Fitting a nanobody to the hydrophobic patch of NEDD8

How do you cover a greasy patch of protein when its rim is lined with positive charges? Nonpolar side chains suit the middle, but arginines and exposed backbone are costly to bury without polar partners. That is the problem posed by this site on NEDD8, a ubiquitin-like protein, here from the leotiomyceta fungi.

The target: MLIKVRTLTGKEIELDIESDYKVSQIKEKVEEKEGIPPVQQRLIYGGKQMVDDKTASEYQLEGGATLHLVLALRGGC

The starting binder, a 120-residue nanobody: QVQLQESGGGLVQAGGSLRLSCAASGSSFKILYMGWYRQAPGKQRELVAAIFIDGETVYANSVKGRFTISRDNAANTVYLQMNSLKPEDTAVYYCNVEVLSRSRGIGDYWGQGTQVTVSS

Predicted starting complex, target first:
Amino acid sequence: MLIKVRTLTGKEIELDIESDYKVSQIKEKVEEKEGIPPVQQRLIYGGKQMVDDKTASEYQLEGGATLHLVLALRGGC
Amino acid sequence: QVQLQESGGGLVQAGGSLRLSCAASGSSFKILYMGWYRQAPGKQRELVAAIFIDGETVYANSVKGRFTISRDNAANTVYLQMNSLKPEDTAVYYCNVEVLSRSRGIGDYWGQGTQVTVSS
């Protein structure tokens, strides 16, 4: 299924994922396109911050879904 | 460095209202993202509401229609208006802000938390 990830600056990237993908695998796909390590990614969908070991189907992702990418940086250290 | 000051929490009866505020201060920065999270005892921290740089808002399903996030860009302040409060809304509420600064790039900052308690 094709989904979109919207970054903090408003850029949208398109990912091709399967419904049984874990969120950690989705974050790996984001890294491939944006160079952001999964540990620095916070994905928001359906009013929830997505949890790494849950699957796309557990969040009811469908084709055309938009996820929001927020950065989980270790600030200032 | 960015500093966050949270306020507006407290004790309220079910059906009541509270308004949370989170003011960001510091030298030259642009706010990219502001959000409210909450954590009840023994539970994981969860997203409550967020507002993005373009003004788009996101709400947890459990608070849609009851809570409203808004911002005052001139004051670098985010607000969470909480109406029709329920006992299950009891939690520590945390402000989260992502900023862009010319000297430091993107930074992620969290407030210290403010307690909201809703009695039945």

Residues are numbered sequentially along each chain, not by an antibody scheme. The target's L8, I44 and V70 form the patch, with R6, R42 and H68 around it and L71 to R74 leading into the tail. Nobody measured binding here: every structure and outcome is a computed prediction. Each mutant carries one substitution in the binder and is compared with the template, the best design up to that point.

The first mutant is Y33→M, and it appears in the model to impair binding. In the template, this CDR1 tyrosine lies across the target's L8, I44 and V70. Methionine yields no reliable pose, perhaps because a flexible chain cannot replace a broad, rigid ring.

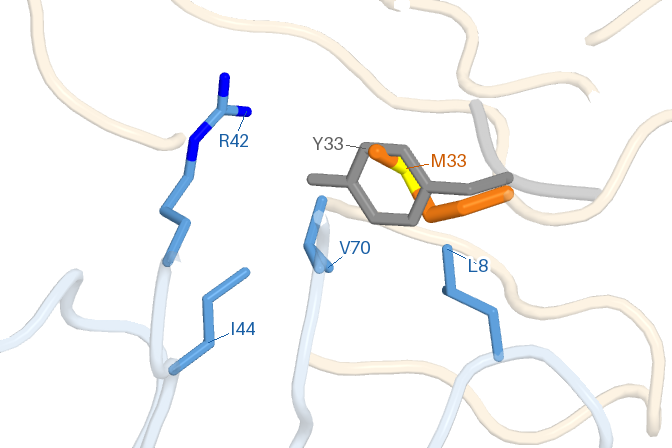
Y33→M near the target's L8, R42, I44 and V70, with the old side chain gray, the new one orange and target residues blue. Dashes in these pictures mark polar contacts in a single prediction; some don't hold up in repeat predictions, and the text doesn't count them.

Put simply, Y33→R is predicted to make the binder stick less tightly. The model cannot place this mutant with confidence. Arginine trades the ring for a positive charge, probably a poor match for a nonpolar patch near the target's R42.

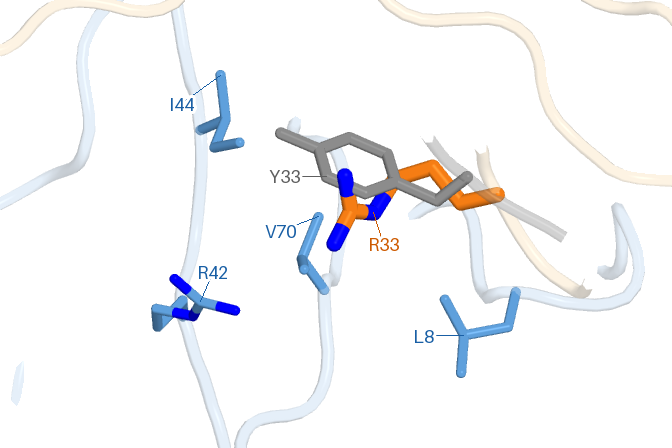
Y33→R with the target's L8, R42, I44 and V70.

When you put E98→L into CDR3, predicted affinity falls. The glutamate touches the target's L8, V70 and L71, pairs with R42 and hydrogen-bonds to the L71 backbone. Leucine can make neither polar interaction, which may be why no dependable pose emerges.

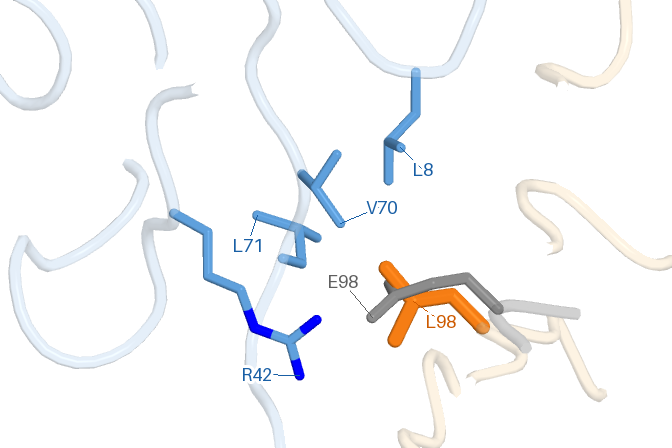
E98→L with the target's L8, R42, V70 and L71.

The computed outcome for Y33→L is a loss, again with an uncertain pose. Leucine is greasy enough for the target's patch, so three replacements now suggest that tyrosine's size and flat shape matter.

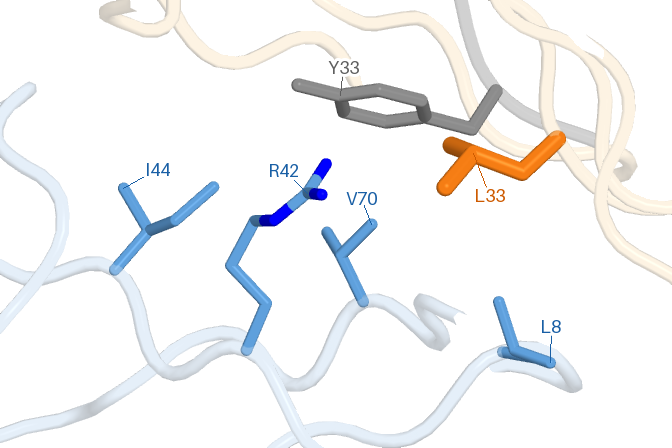
Y33→L with the target's L8, R42, I44 and V70.

The N96→Q mutant is modeled as a weaker binder than the template. The asparagine, at the base of CDR3, hydrogen-bonds to the target's R42. Glutamine keeps the amide but finds no settled pose, hinting that there is little room for an extra carbon.

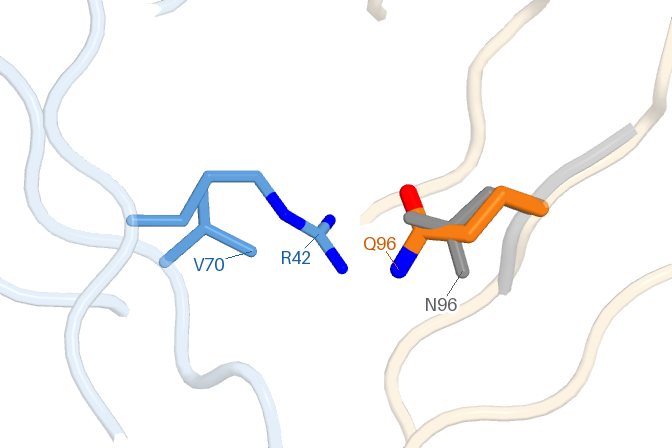
N96→Q, overlaid on the template's pose, with the target's R42 and V70.

For F52→T, the predicted verdict is a loss. This CDR2 phenylalanine rests against the target's H68. Small, branched threonine presumably cannot supply the same ring-to-ring contact, and the model loses confidence in the complex.

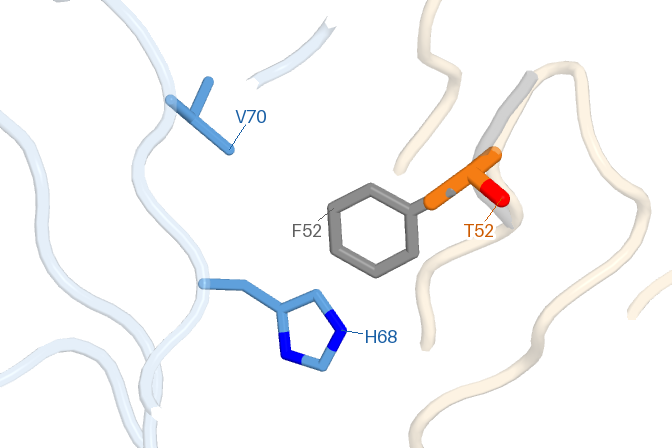
F52→T, overlaid on the template's pose, with the target's H68 and V70.

Next comes Y59→R, which appears to leave modeled binding unaffected. Either side chain at this CDR2 position only grazes the target's G47. The binder's I106 picks up a contact with the target's L8, to no clear benefit, and the template stays.

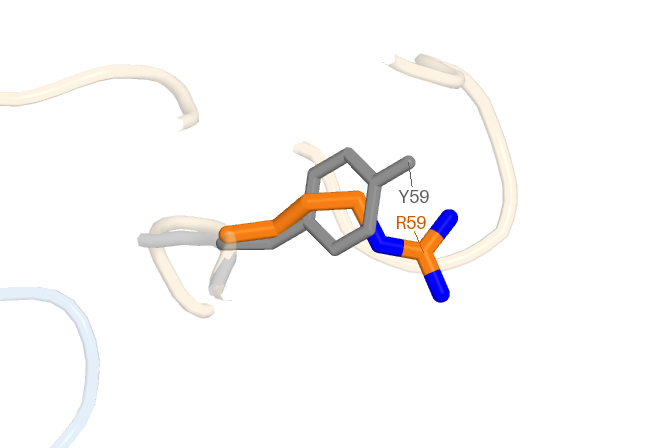
Y59→R, with no target residue near enough to draw.

D108→L is expected to loosen the binder's grip. This CDR3 aspartate forms a salt bridge with the target's R42 and leans on L73. The mutant has no trustworthy pose, suggesting that this spot needs a polar group more than extra grease.

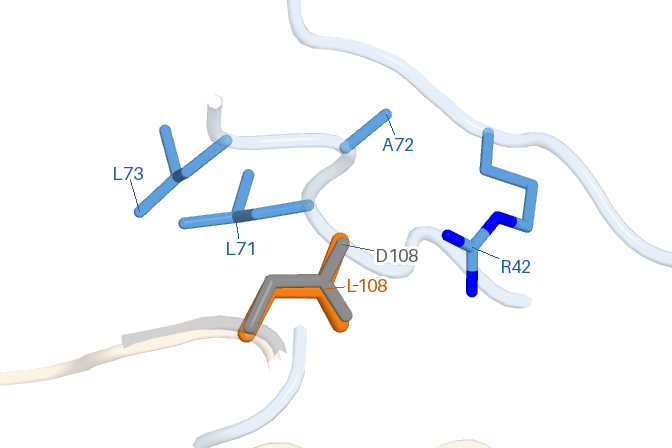
D108→L, overlaid on the template's pose, with the target's R42, L71, A72 and L73.

With N96→F in place, predicted affinity drops and the pose is uncertain. A phenyl ring cannot keep asparagine's hydrogen bond to the target's R42. As with glutamine, added bulk may be the trouble.

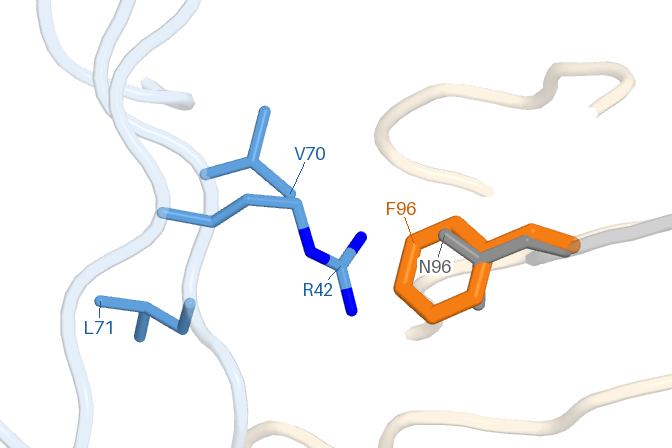
N96→F, overlaid on the template's pose, with the target's R42, V70 and L71.

Against the template, I53→T comes out as a predicted loss. The CDR2 isoleucine only brushes the target's L8, yet threonine leaves the model without a convincing pose. So slight a contact does not explain the result.

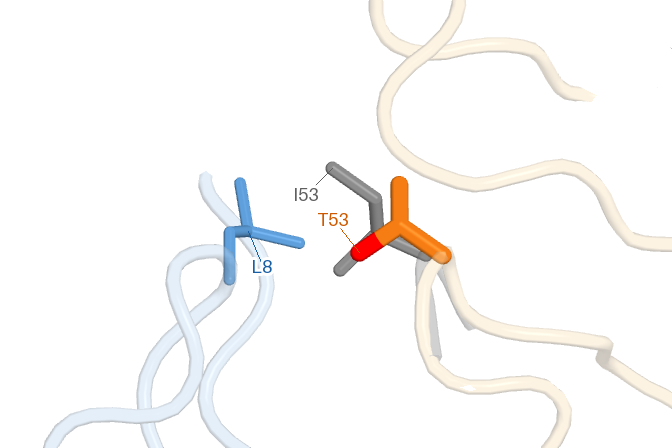
I53→T, overlaid on the template's pose, with the target's L8.

The E98→Q mutant is predicted to be by far the stronger binder, and it becomes the template. Glutamine keeps the packing and backbone hydrogen bond at the target's L71, but gives up L8, V70 and the salt bridge to R42. The binder's D108 also loses its bridge to R42, while its I53 and I106 gain contacts with the target's T9 and L8. Plausibly, a neutral amide satisfies the backbone without the cost of burying a charge beside the patch.

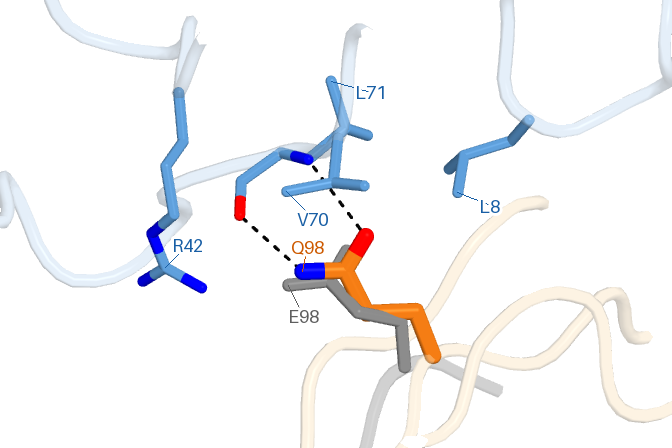
E98→Q with the target's L8, R42, V70 and L71.

The modeled verdict on Y59→H is a gain, and it joins the template. Histidine, like tyrosine, scarcely reaches the target's G47, so its own contacts offer no explanation. The binder's F52 now also meets the target's I44, which hints at an indirect effect on seating.

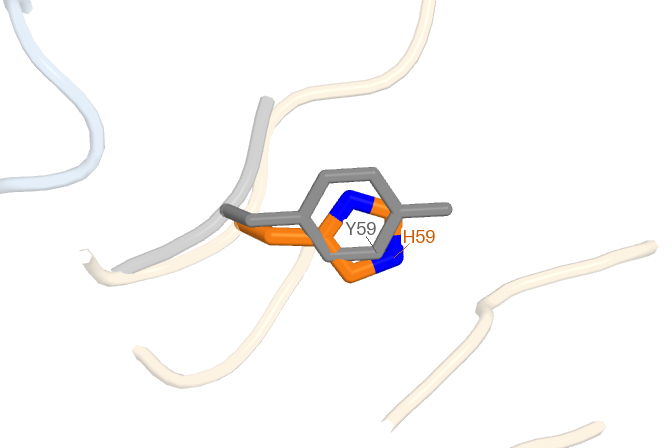
Y59→H, with no target residue close enough to show.

Modeling the reversal, Q98→E, suggests impaired binding. Glutamate recovers its contacts with the target's L8 and V70, and both it and the binder's D108 pair with R42 again, while the binder's F52 leaves the target's I44. Extra salt bridges need not make a better design, and glutamine stays.

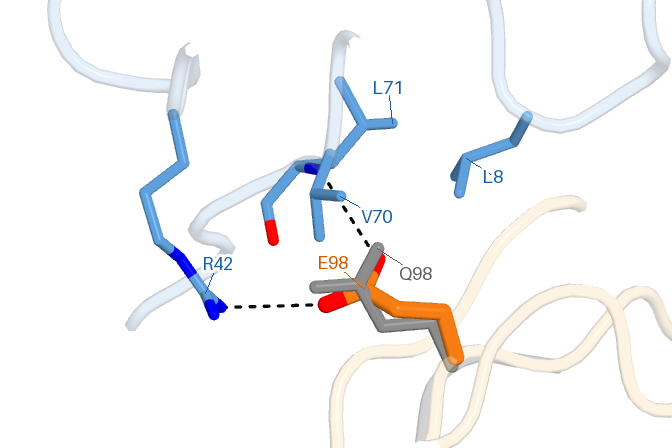
Q98→E with the target's L8, R42, V70 and L71.

D108→E is predicted to make the binder stick more tightly, and it is carried forward. In the template, aspartate packs against the target's L73 and hydrogen-bonds to its backbone. Glutamate does both and adds a bond to the R74 backbone and a salt bridge with R42, although the binder's Y37 and N96 lose their hydrogen bonds to that arginine. One more carbon seems to let the acid serve both the arginine and the tail.

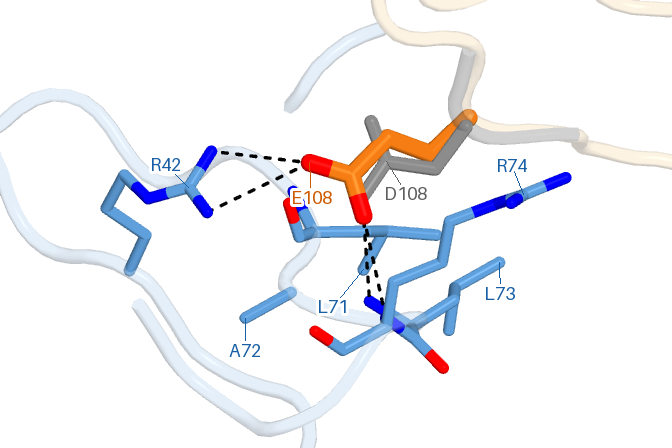
D108→E with the target's R42 and L71 through R74.

Put Q98→L into this template and predicted affinity falls sharply. No credible pose remains. Leucine cannot copy glutamine's hydrogen bond to the target's L71 backbone, which may explain why it fares poorly in both templates.

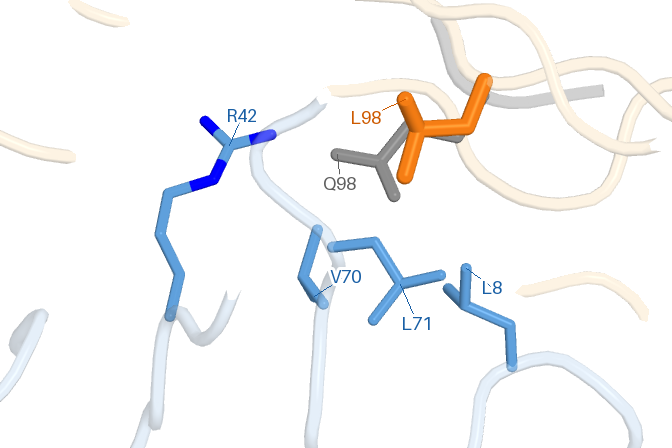
Q98→L with the target's L8, R42, V70 and L71.

The computed outcome for L32→Y is a large loss. This CDR1 leucine nestles against the target's L8. Tyrosine gives no secure placement, possibly because its longer ring and hydroxyl crowd a snug nonpolar contact.

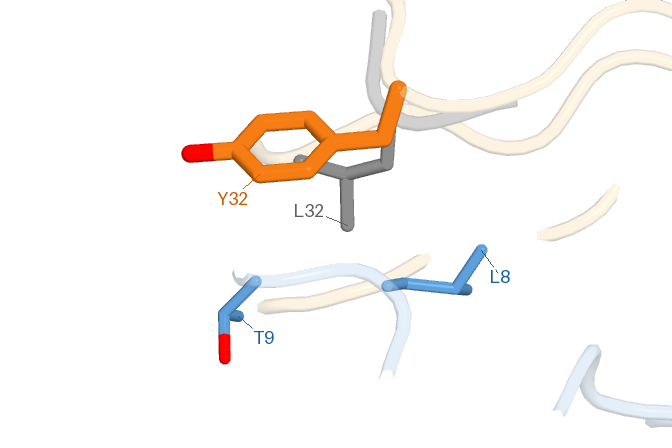
L32→Y with the target's L8 and T9.

The D54→W mutant is modeled as neither stronger nor weaker, so the template keeps its aspartate. That CDR2 residue forms a salt bridge with the target's R6. Tryptophan instead spreads over R6, L8, T9 and G10, while the binder's I53 loses touch with T9. The new packing seems roughly to pay for what is given up.

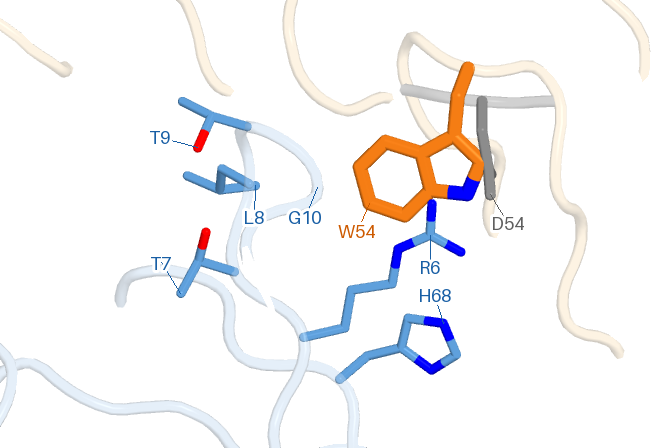
D54→W with the target's R6 through G10 and H68.

For Q98→Y, the prediction is a heavy loss, with no reliable pose. Tyrosine can form hydrogen bonds, but its hydroxyl sits beyond a bulky ring, probably out of position for the target's L71 backbone that glutamine engages.

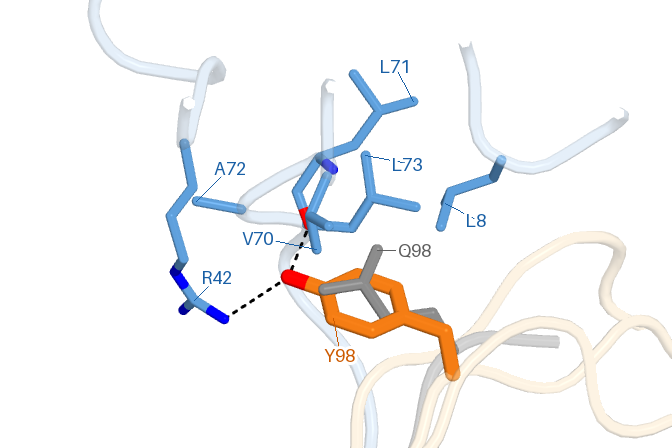
Q98→Y with the target's L8, R42 and V70 through L73.

Modeled in the same template, F52→I appears to impair binding severely. Phenylalanine now spans the target's I44 and H68, whereas isoleucine leaves the pose in doubt. Taken with threonine, this suggests that a flat ring fits here and a shorter, branched side chain does not.

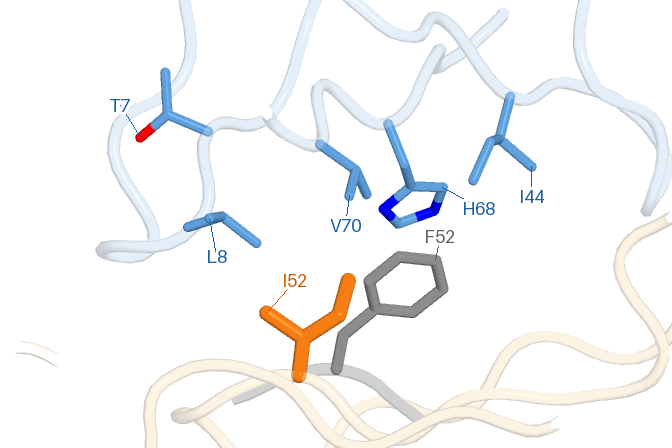
F52→I with the target's T7, L8, I44, H68 and V70.

The best design overall carries Y59→H, E98→Q and D108→E. It is predicted to bind far better than the starting nanobody, and its interface is modeled with confidence.

Its sequence: QVQLQESGGGLVQAGGSLRLSCAASGSSFKILYMGWYRQAPGKQRELVAAIFIDGETVHANSVKGRFTISRDNAANTVYLQMNSLKPEDTAVYYCNVQVLSRSRGIGEYWGQGTQVTVSS

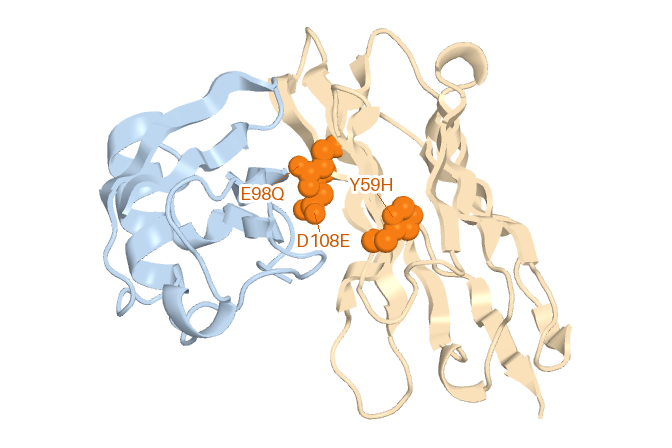
The final complex, with the target pale blue, the binder pale orange and the side chains that differ from the start as orange spheres.

So what does NEDD8 want from a binder? Over the patch, the predictions favor aromatic rings: the binder's Y33 on the target's L8, I44 and V70, and F52 on I44 and H68. Aliphatic side chains complete the cover, with the binder's L32 on the target's L8, I53 on T9, L47 on I44, G47 and K48, and I106 on L8 and L71. Of these four, only L32 and I53 were varied.

Along the tail, the predictions favor polar groups of the right length: neutral glutamine at binder position 98 for the target's L71 backbone, and glutamate at 108 for R42 and the L73 and R74 backbone. On the other rim, the binder's D54 and E56 pair with the target's R6, though tryptophan does about as well at 54. Histidine is preferred at binder position 59, for unclear reasons. The binder's R45 ends up near the target's R42, a possible repulsion that remains untested.

The changes to avoid, by these predictions, are removing the binder's rings at 33 and 52, enlarging 32 or 96, putting threonine at 53 or leucine at 108, and giving 98 a greasy, bulky or acidic side chain.